A helical phenylalanine, set among aliphatic side chains and several arginines, marks the site on shikimate kinase from Bacillales against which a 116-residue nanobody is modelled. All structures and binding outcomes described here are computed predictions, and none comes from an assay.

Target sequence: MLHHNIVLIGMMGTGKSTVGSLLAAATGKTFVDLDQRIVREAGRSIPDIFAAEGEAYFRDLESAALRNTLQEQGIVLATGGGAVLREANRLAMRDGGLVVALQATADEILARVGEDPNRPLLAGGAKERITALLEERKELYAFAHLTVDTSGKSAEQVAAEILTHYRGS

Starting nanobody: QLQLVESGGGLVQAGGSMRLSCAASGTIRNLILGWHRQAPGKQRELVAKIDKGTPSYDDSVKGRFTISRDNTKNTVYLQMNSLKVEDTAVYYCAAQVAYLLDGGYWGQGTQVTVSS

A model of the two together, with the target as the first chain:
Amino acid sequence: MLHHNIVLIGMMGTGKSTVGSLLAAATGKTFVDLDQRIVREAGRSIPDIFAAEGEAYFRDLESAALRNTLQEQGIVLATGGGAVLREANRLAMRDGGLVVALQATADEILARVGEDPNRPLLAGGAKERITALLEERKELYAFAHLTVDTSGKSAEQVAAEILTHYRGS
Amino acid sequence: QLQLVESGGGLVQAGGSMRLSCAASGTIRNLILGWHRQAPGKQRELVAKIDKGTPSYDDSVKGRFTISRDNTKNTVYLQMNSLKVEDTAVYYCAAQVAYLLDGGYWGQGTQVTVSS
């Protein structure tokens, strides 16, 4: 059965937004960024929400936004890296569309994020931090219908690989 | 938006001590906190950070600098002992909610000048 939605999961730095935009263009679907929806609905930035209210509160907003967004049809949804932490979210994503996990190595993620002024405290052990997070979340991505290794591939190549599976499923 | 304001900088003789403070406009309890510095003509560098109760330090300041936090006062501190002329820099307070979450906060900086 052809899914009406495509849902992208994976760590930050794996290219979800770029790949998602290409997929939306190629399929005639609408690209949706879950984090941008959370910001719009809350009227506050994610860092401010997290700093003031804490992680559990943010995860509640994330779960609610995910459920509401997946009631739509014809979208390509890029999720934040932590959206997979809750089982209810994983079930909702799998019920709501074709779930595609984008993988990258710790070194590739570091190369994309390592000197970002928006992450002032990542320096000093960044590779170790990224490696630990990848290991912690490794099993949480296993529910995806498809896993795509982004290593050594352009965003266009990754999108093409996903489209081949999407159209053959 | 969370605001960070540094204080406590100034002129100090080599071998002396100084304590920097960084006051936040909101709660810091959920934040990773740290200090950067930028010496004249050099790139900004991370000096110290504290993740919950766990501090870490650049090798150049280990044993001389101590980072601490007071969540009830929404303040982070940098105690600097045995100061050297090479510690002369603008010191910036920084905060982040998680290492890989986009979104950090910076203070305006405070000058520390160590004279011989």

Both chains are numbered sequentially, without an antibody scheme. The phenylalanine is target F50, which forms a helical patch with I46, P47 and A51. The starting binder covers this patch with CDR1 and CDR3, and also contacts the target loop from N118 to A123. Each candidate is built on the incumbent, the best design so far, and all mutations are in the binder.

Candidate 1 carries V97L in CDR3, where the valine rests against target P47, F50 and A51. Its predicted interface is likely worse than that of the incumbent. No reliable pose is obtained, so poor accommodation of the longer side chain in this background is only an inference.

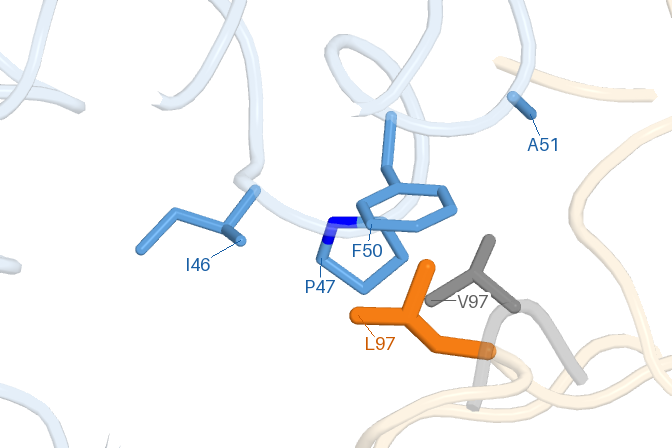
V97L is shown with target I46, P47, F50 and A51, with the old side chain gray, the new one orange and target residues blue. The close-ups each come from a single predicted structure, whose polar contacts are dashed; the discussion ignores those that don't recur across predictions.

Candidate 2 is L31F/A95I. L31 in CDR1 lies against target A51, and A95 in CDR3 grazes target P120 and L121. Compared with the incumbent, this binder shows a predicted loss of affinity. It cannot be placed with confidence, and the loss cannot be assigned to either mutation.

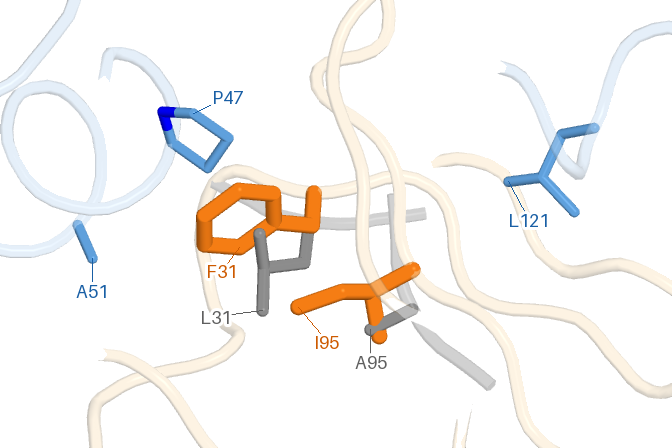
L31F/A95I is shown with target P47, A51 and L121.

Candidate 3 introduces A98F at a CDR3 position with no consistent target contact. The mutation counts as neutral for predicted binding, and the incumbent stays. F98 meets target F50 and E55, and the binder's L100 backbone bonds to target R119, but binder D51 loses its salt bridge to target R129. These changes may offset each other.

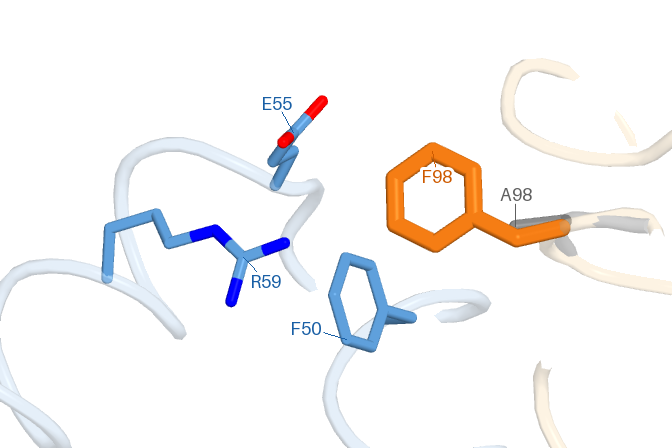
A98F is shown with target F50, E55 and R59.

Candidate 4, I32F/V97Y, replaces an isoleucine lying on target L121 and the valine on the helical patch. The modelled interface is likely far worse than the incumbent's. No dependable pose emerges; one or both rings may be too bulky for the available space.

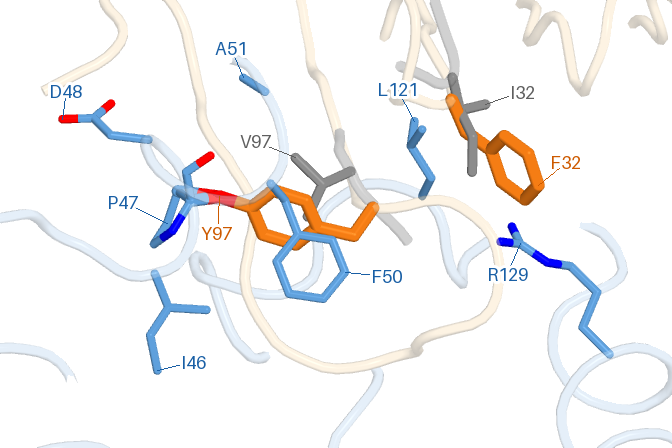
I32F/V97Y is shown with target P47, F50, A51 and L121.

Candidate 5 is L100I/Y105K. L100 contacts target M11, M12 and L133, while Y105 rests on target P47 and hydrogen-bonds to its backbone and to D48. Relative to the incumbent, a large loss of affinity is predicted. The binding mode is unresolved, although the altered branching at 100 or the new charge at 105 could be responsible.

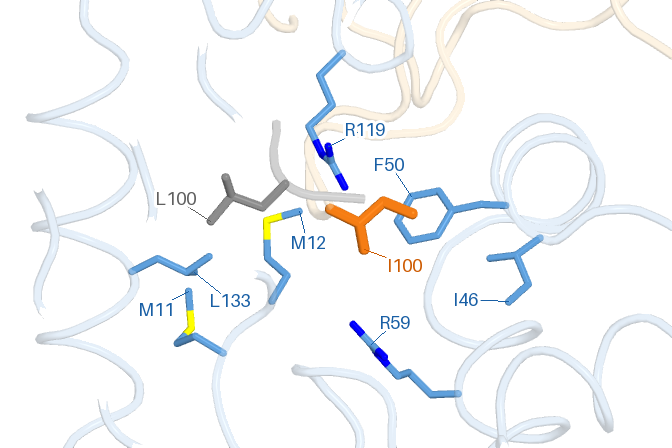
L100I is laid onto the earlier design's pose, near target M11, M12 and L133.

Candidate 6 carries L33M/Q96E. L33 only brushes target L121, whereas Q96 lies along target R119, P120 and L121 and hydrogen-bonds to the L121 backbone. The pair ranks as a setback for predicted binding. Without a trustworthy pose, a penalty for placing charge against the loop remains conjecture.

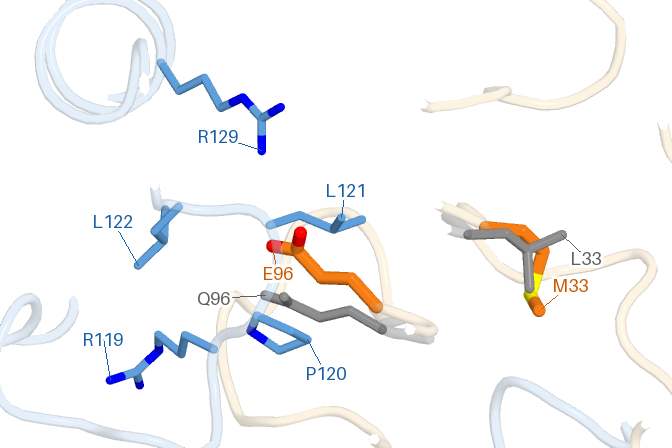
L33M/Q96E is shown with target R119, P120, L121 and L122.

Candidate 7 is N30Y/G103I. N30 hydrogen-bonds to the backbone of target A51, and G103 makes a main-chain hydrogen bond with target N118. The computed interface is likely poorer than the incumbent's, and its geometry is uncertain. Both mutations add bulk, which may disturb these short-range bonds.

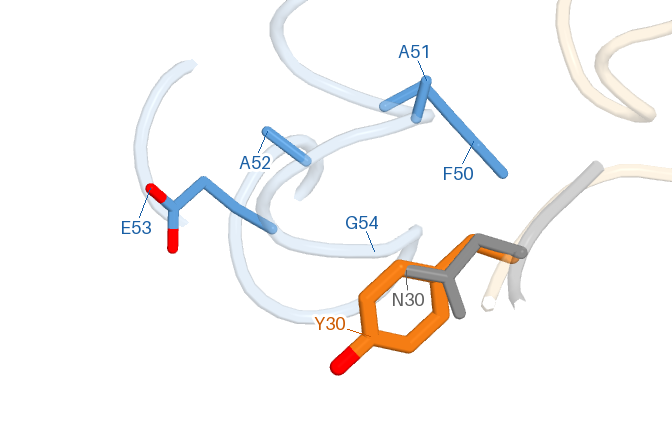
N30Y is shown with target F50, A51 and A52.

Candidate 8, L100E/D102G, replaces the leucine on target M11, M12 and L133, and an aspartate that pairs with target R119 but sits near the like-charged D116. Predicted affinity is about unchanged from the incumbent, which is retained. E100 keeps the M12 contact and forms salt bridges with target R59 and R137, while G102 makes only glancing contacts. The new ion pairs may merely repay what is given up.

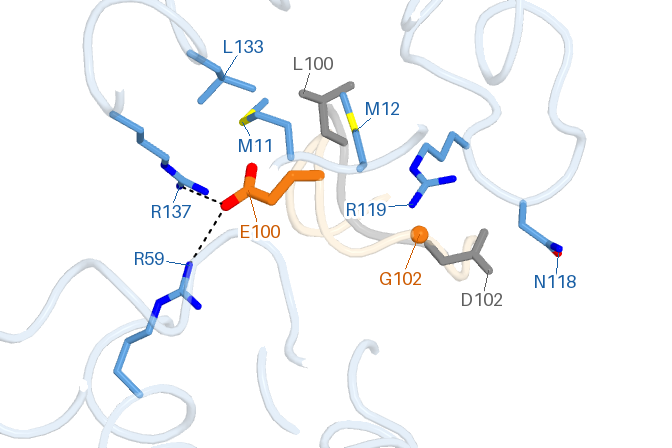
L100E/D102G is shown with target M12, R59, R119 and R137.

Candidate 9 is G34L/D102E, altering a glycine that scarcely reaches target L121 and the aspartate paired with target R119. The combination is neutral for predicted binding and is not kept. L34 settles against L121 and binder L101 gains target M12, but E102 lacks the salt bridge, and binder L46 and K49 lose loop contacts. Contact appears to be redistributed with no net benefit.

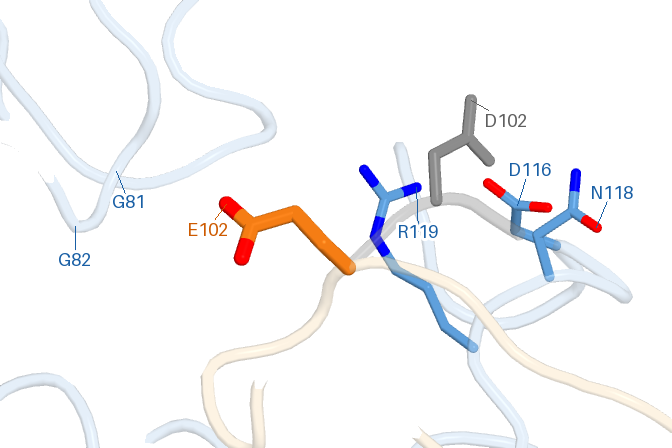
D102E is shown with target D116, N118 and R119.

Candidate 10 carries L31V/Y105M, at the leucine on target A51 and the tyrosine bonded to target P47 and D48. The predicted interface is likely on a par with that of the incumbent, still the starting design. V31 retains A51, M105 gives up the tyrosine's contacts, and the backbone of binder Q1 picks up D48. Salt bridges to target R119 and R129 also disappear, so the contacts do not readily explain the tie.

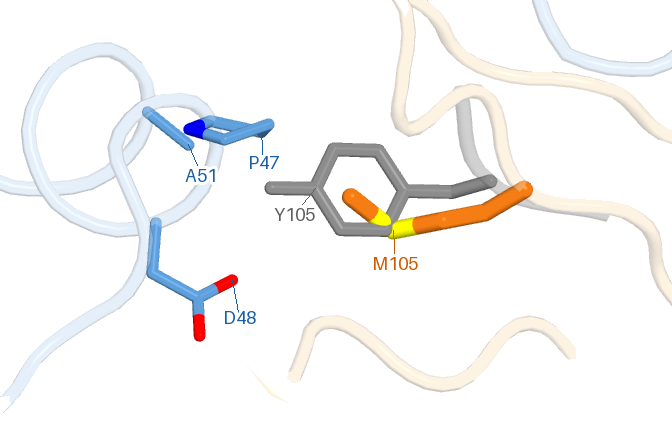
Y105M is shown with target P47, D48 and A51.

Candidate 11 is L31F/V97L. L31 touches target A51, and V97 touches target P47, F50 and A51. In comparison to the incumbent, this binder shows a predicted gain in affinity and takes its place. F31 spans P47 and A51, while L97 covers I46, P47 and F50. Binder L2 and T27 also gain contacts with target A51, and binder Y99 leaves target L121 and meets E55. Since V97L alone is unfavorable, the leucine appears to need F31, perhaps because the two cover the patch jointly.

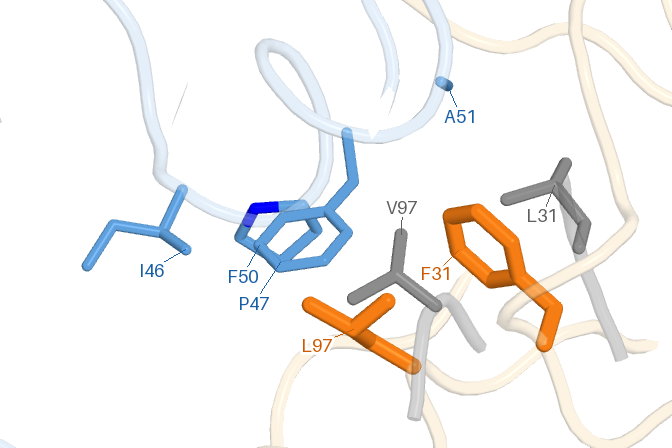
L31F/V97L is shown with target I46, P47, F50 and A51.

Candidate 12 adds L97Y/G103E to the new incumbent, in which L97 sits on target I46, P47 and F50, and G103 skims target P47 and N118. The pair amounts to a major setback for predicted binding. No reliable pose is found, but both candidates with tyrosine at 97 fare very poorly, suggesting a size limit that neither tests in isolation.

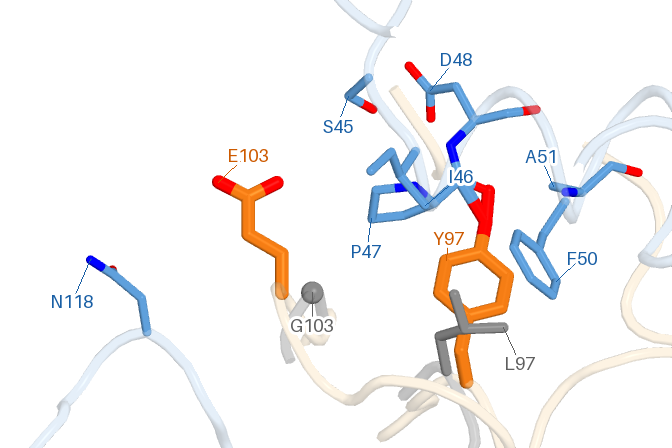
L97Y/G103E is shown with target I46, P47, F50 and N118.

Candidate 13 is N30G/Y99F. N30 now lies against target F50 and hydrogen-bonds to target E55, which Y99 also touches. The modelled interface is likely worse than the incumbent's. G30 makes no lasting contact, F99 moves to F50, and target R129 loses its bridge to binder D51 and lies near the like-charged binder K49. Lost polar interactions plausibly contribute.

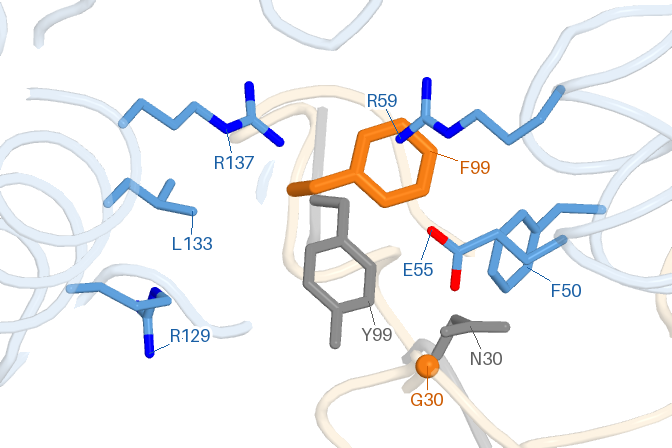
N30G/Y99F is shown with target F50, E55 and R129.

Candidate 14 carries F31I alone, replacing the ring on target P47 and A51. Against the incumbent, it shows a large predicted loss of affinity and cannot be placed reliably. With leucine at 97, both leucine and isoleucine at 31 fall short of phenylalanine, so this arrangement probably depends on the reach and flat face of the ring.

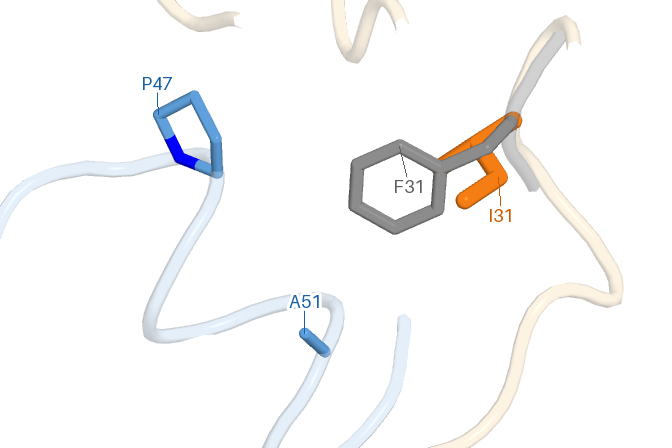
F31I is laid onto the earlier design's pose, beside target P47 and A51.

Candidate 15 is G26I/L100E. G26 is in marginal contact with target A51, and L100 now rests on target I46. The pair is judged strongly detrimental to predicted binding, and no dependable pose results. L100E is tolerated in candidate 8, so the cause may be the lost flexibility of G26, the different setting of position 100, or the absence of D102G.

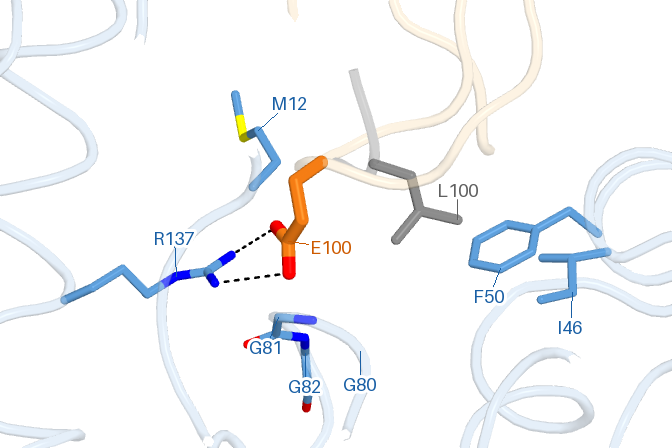
L100E is shown with target M12, I46, F50 and R137.

Candidate 16 carries Q96E alone. The glutamine contacts target R119 and L121 and hydrogen-bonds to the L121 backbone. The computed interface is likely worse than that of the incumbent. E96 nevertheless forms salt bridges with target R119 and R129 and further loop contacts, while binder F31 and L100 lose target P47 and I46, respectively. The cost of desolvating a carboxylate, together with looser helix packing, may outweigh the ion pairs.

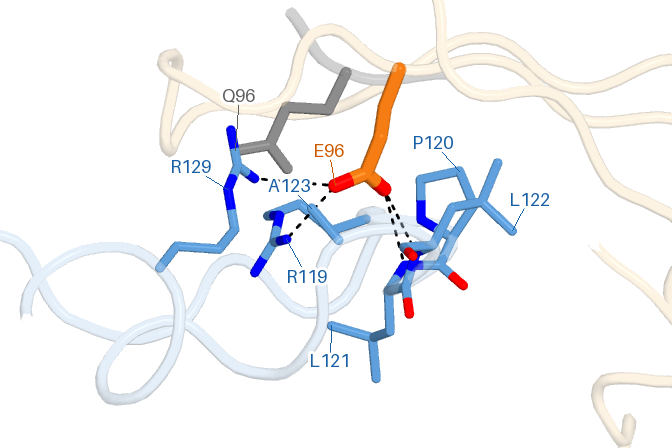
Q96E is shown with target R119, L121, L122 and R129.

Candidate 17 introduces Y99E, where the tyrosine leans on target E55. Compared with the incumbent, the binder gains predicted affinity, and the mutation is carried forward. E99 forms salt bridges with target R59 and R137, although binder D102 loses its bridge to target R119. A carboxylate here apparently reaches the arginines without costing the helical patch its contacts.

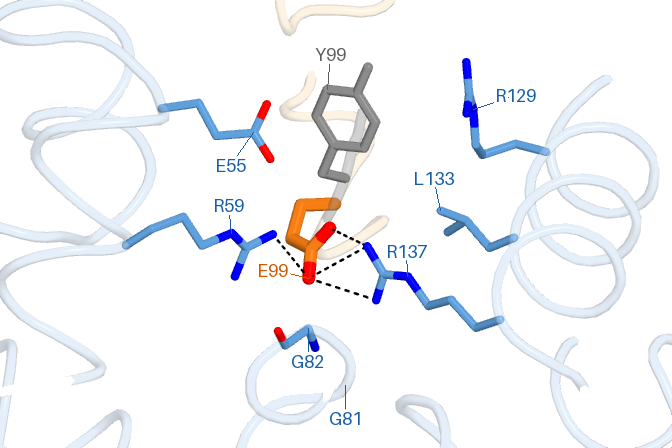
Y99E is shown with target E55, R59 and R137.

Candidate 18 is A98F/L100Y. A98 lightly touches target R129 and L133, and L100 lies on target I46. The pair rates as an advance for predicted binding and is kept. F98 nestles against target M12, R129, I130 and L133, while Y100 contacts target I46, F50 and F58 and hydrogen-bonds to R59. Binder E99 gives up R59 but keeps R137 and gains M12. The rings probably bury more nonpolar surface, though neither can be credited separately.

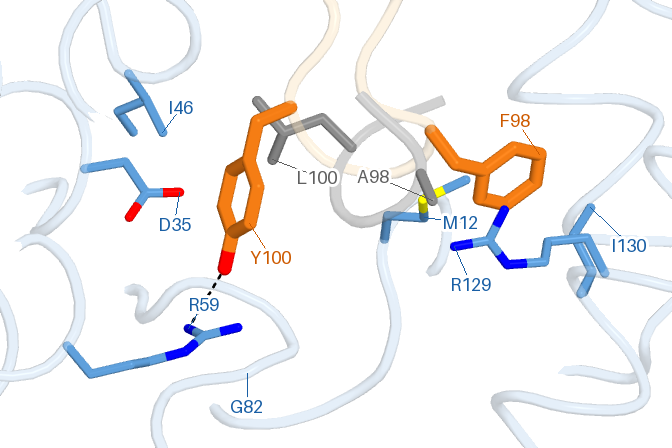
A98F/L100Y is shown with target M12, I46, R59, R129 and I130.

The best design overall is therefore L31F/V97L/A98F/E99-containing candidate 18, whose full set of mutations is L31F/V97L/A98F/Y99E/L100Y. It is predicted to bind far better than the starting nanobody, and its interface is modelled with confidence.

Final sequence: QLQLVESGGGLVQAGGSMRLSCAASGTIRNFILGWHRQAPGKQRELVAKIDKGTPSYDDSVKGRFTISRDNTKNTVYLQMNSLKVEDTAVYYCAAQLFEYLDGGYWGQGTQVTVSS

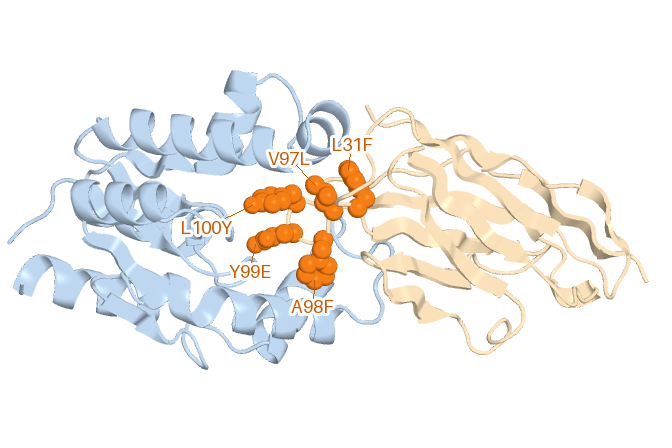
The final complex is shown with the target pale blue, the binder pale orange and side chains that differ from the start as orange spheres.

For this target, the predictions favor close hydrophobic coverage of the helical patch by phenylalanine at binder position 31 together with leucine at 97. They also favor glutamate at 99, facing target R137 and R59. In that background, a flanking aromatic pair helps further, with F98 toward target M12, I130 and L133, and Y100 toward target I46, F50 and F58. A neutral glutamine is preferred to glutamate at 96, against the target L121 backbone. Binder N30, D51 and Y105 supply polar contacts to target E55, R129 and D48, respectively, although the last two contacts are lost without a net penalty in the starting background.

The predictions disfavor an aliphatic residue at 31 when leucine occupies 97. Less certainly, because each is seen only alongside other mutations, they disfavor tyrosine at 97 and replacement of N30 or G103. Added salt bridges alone are a poor guide, as an acidic side chain appears to improve predicted binding only where hydrophobic packing is preserved.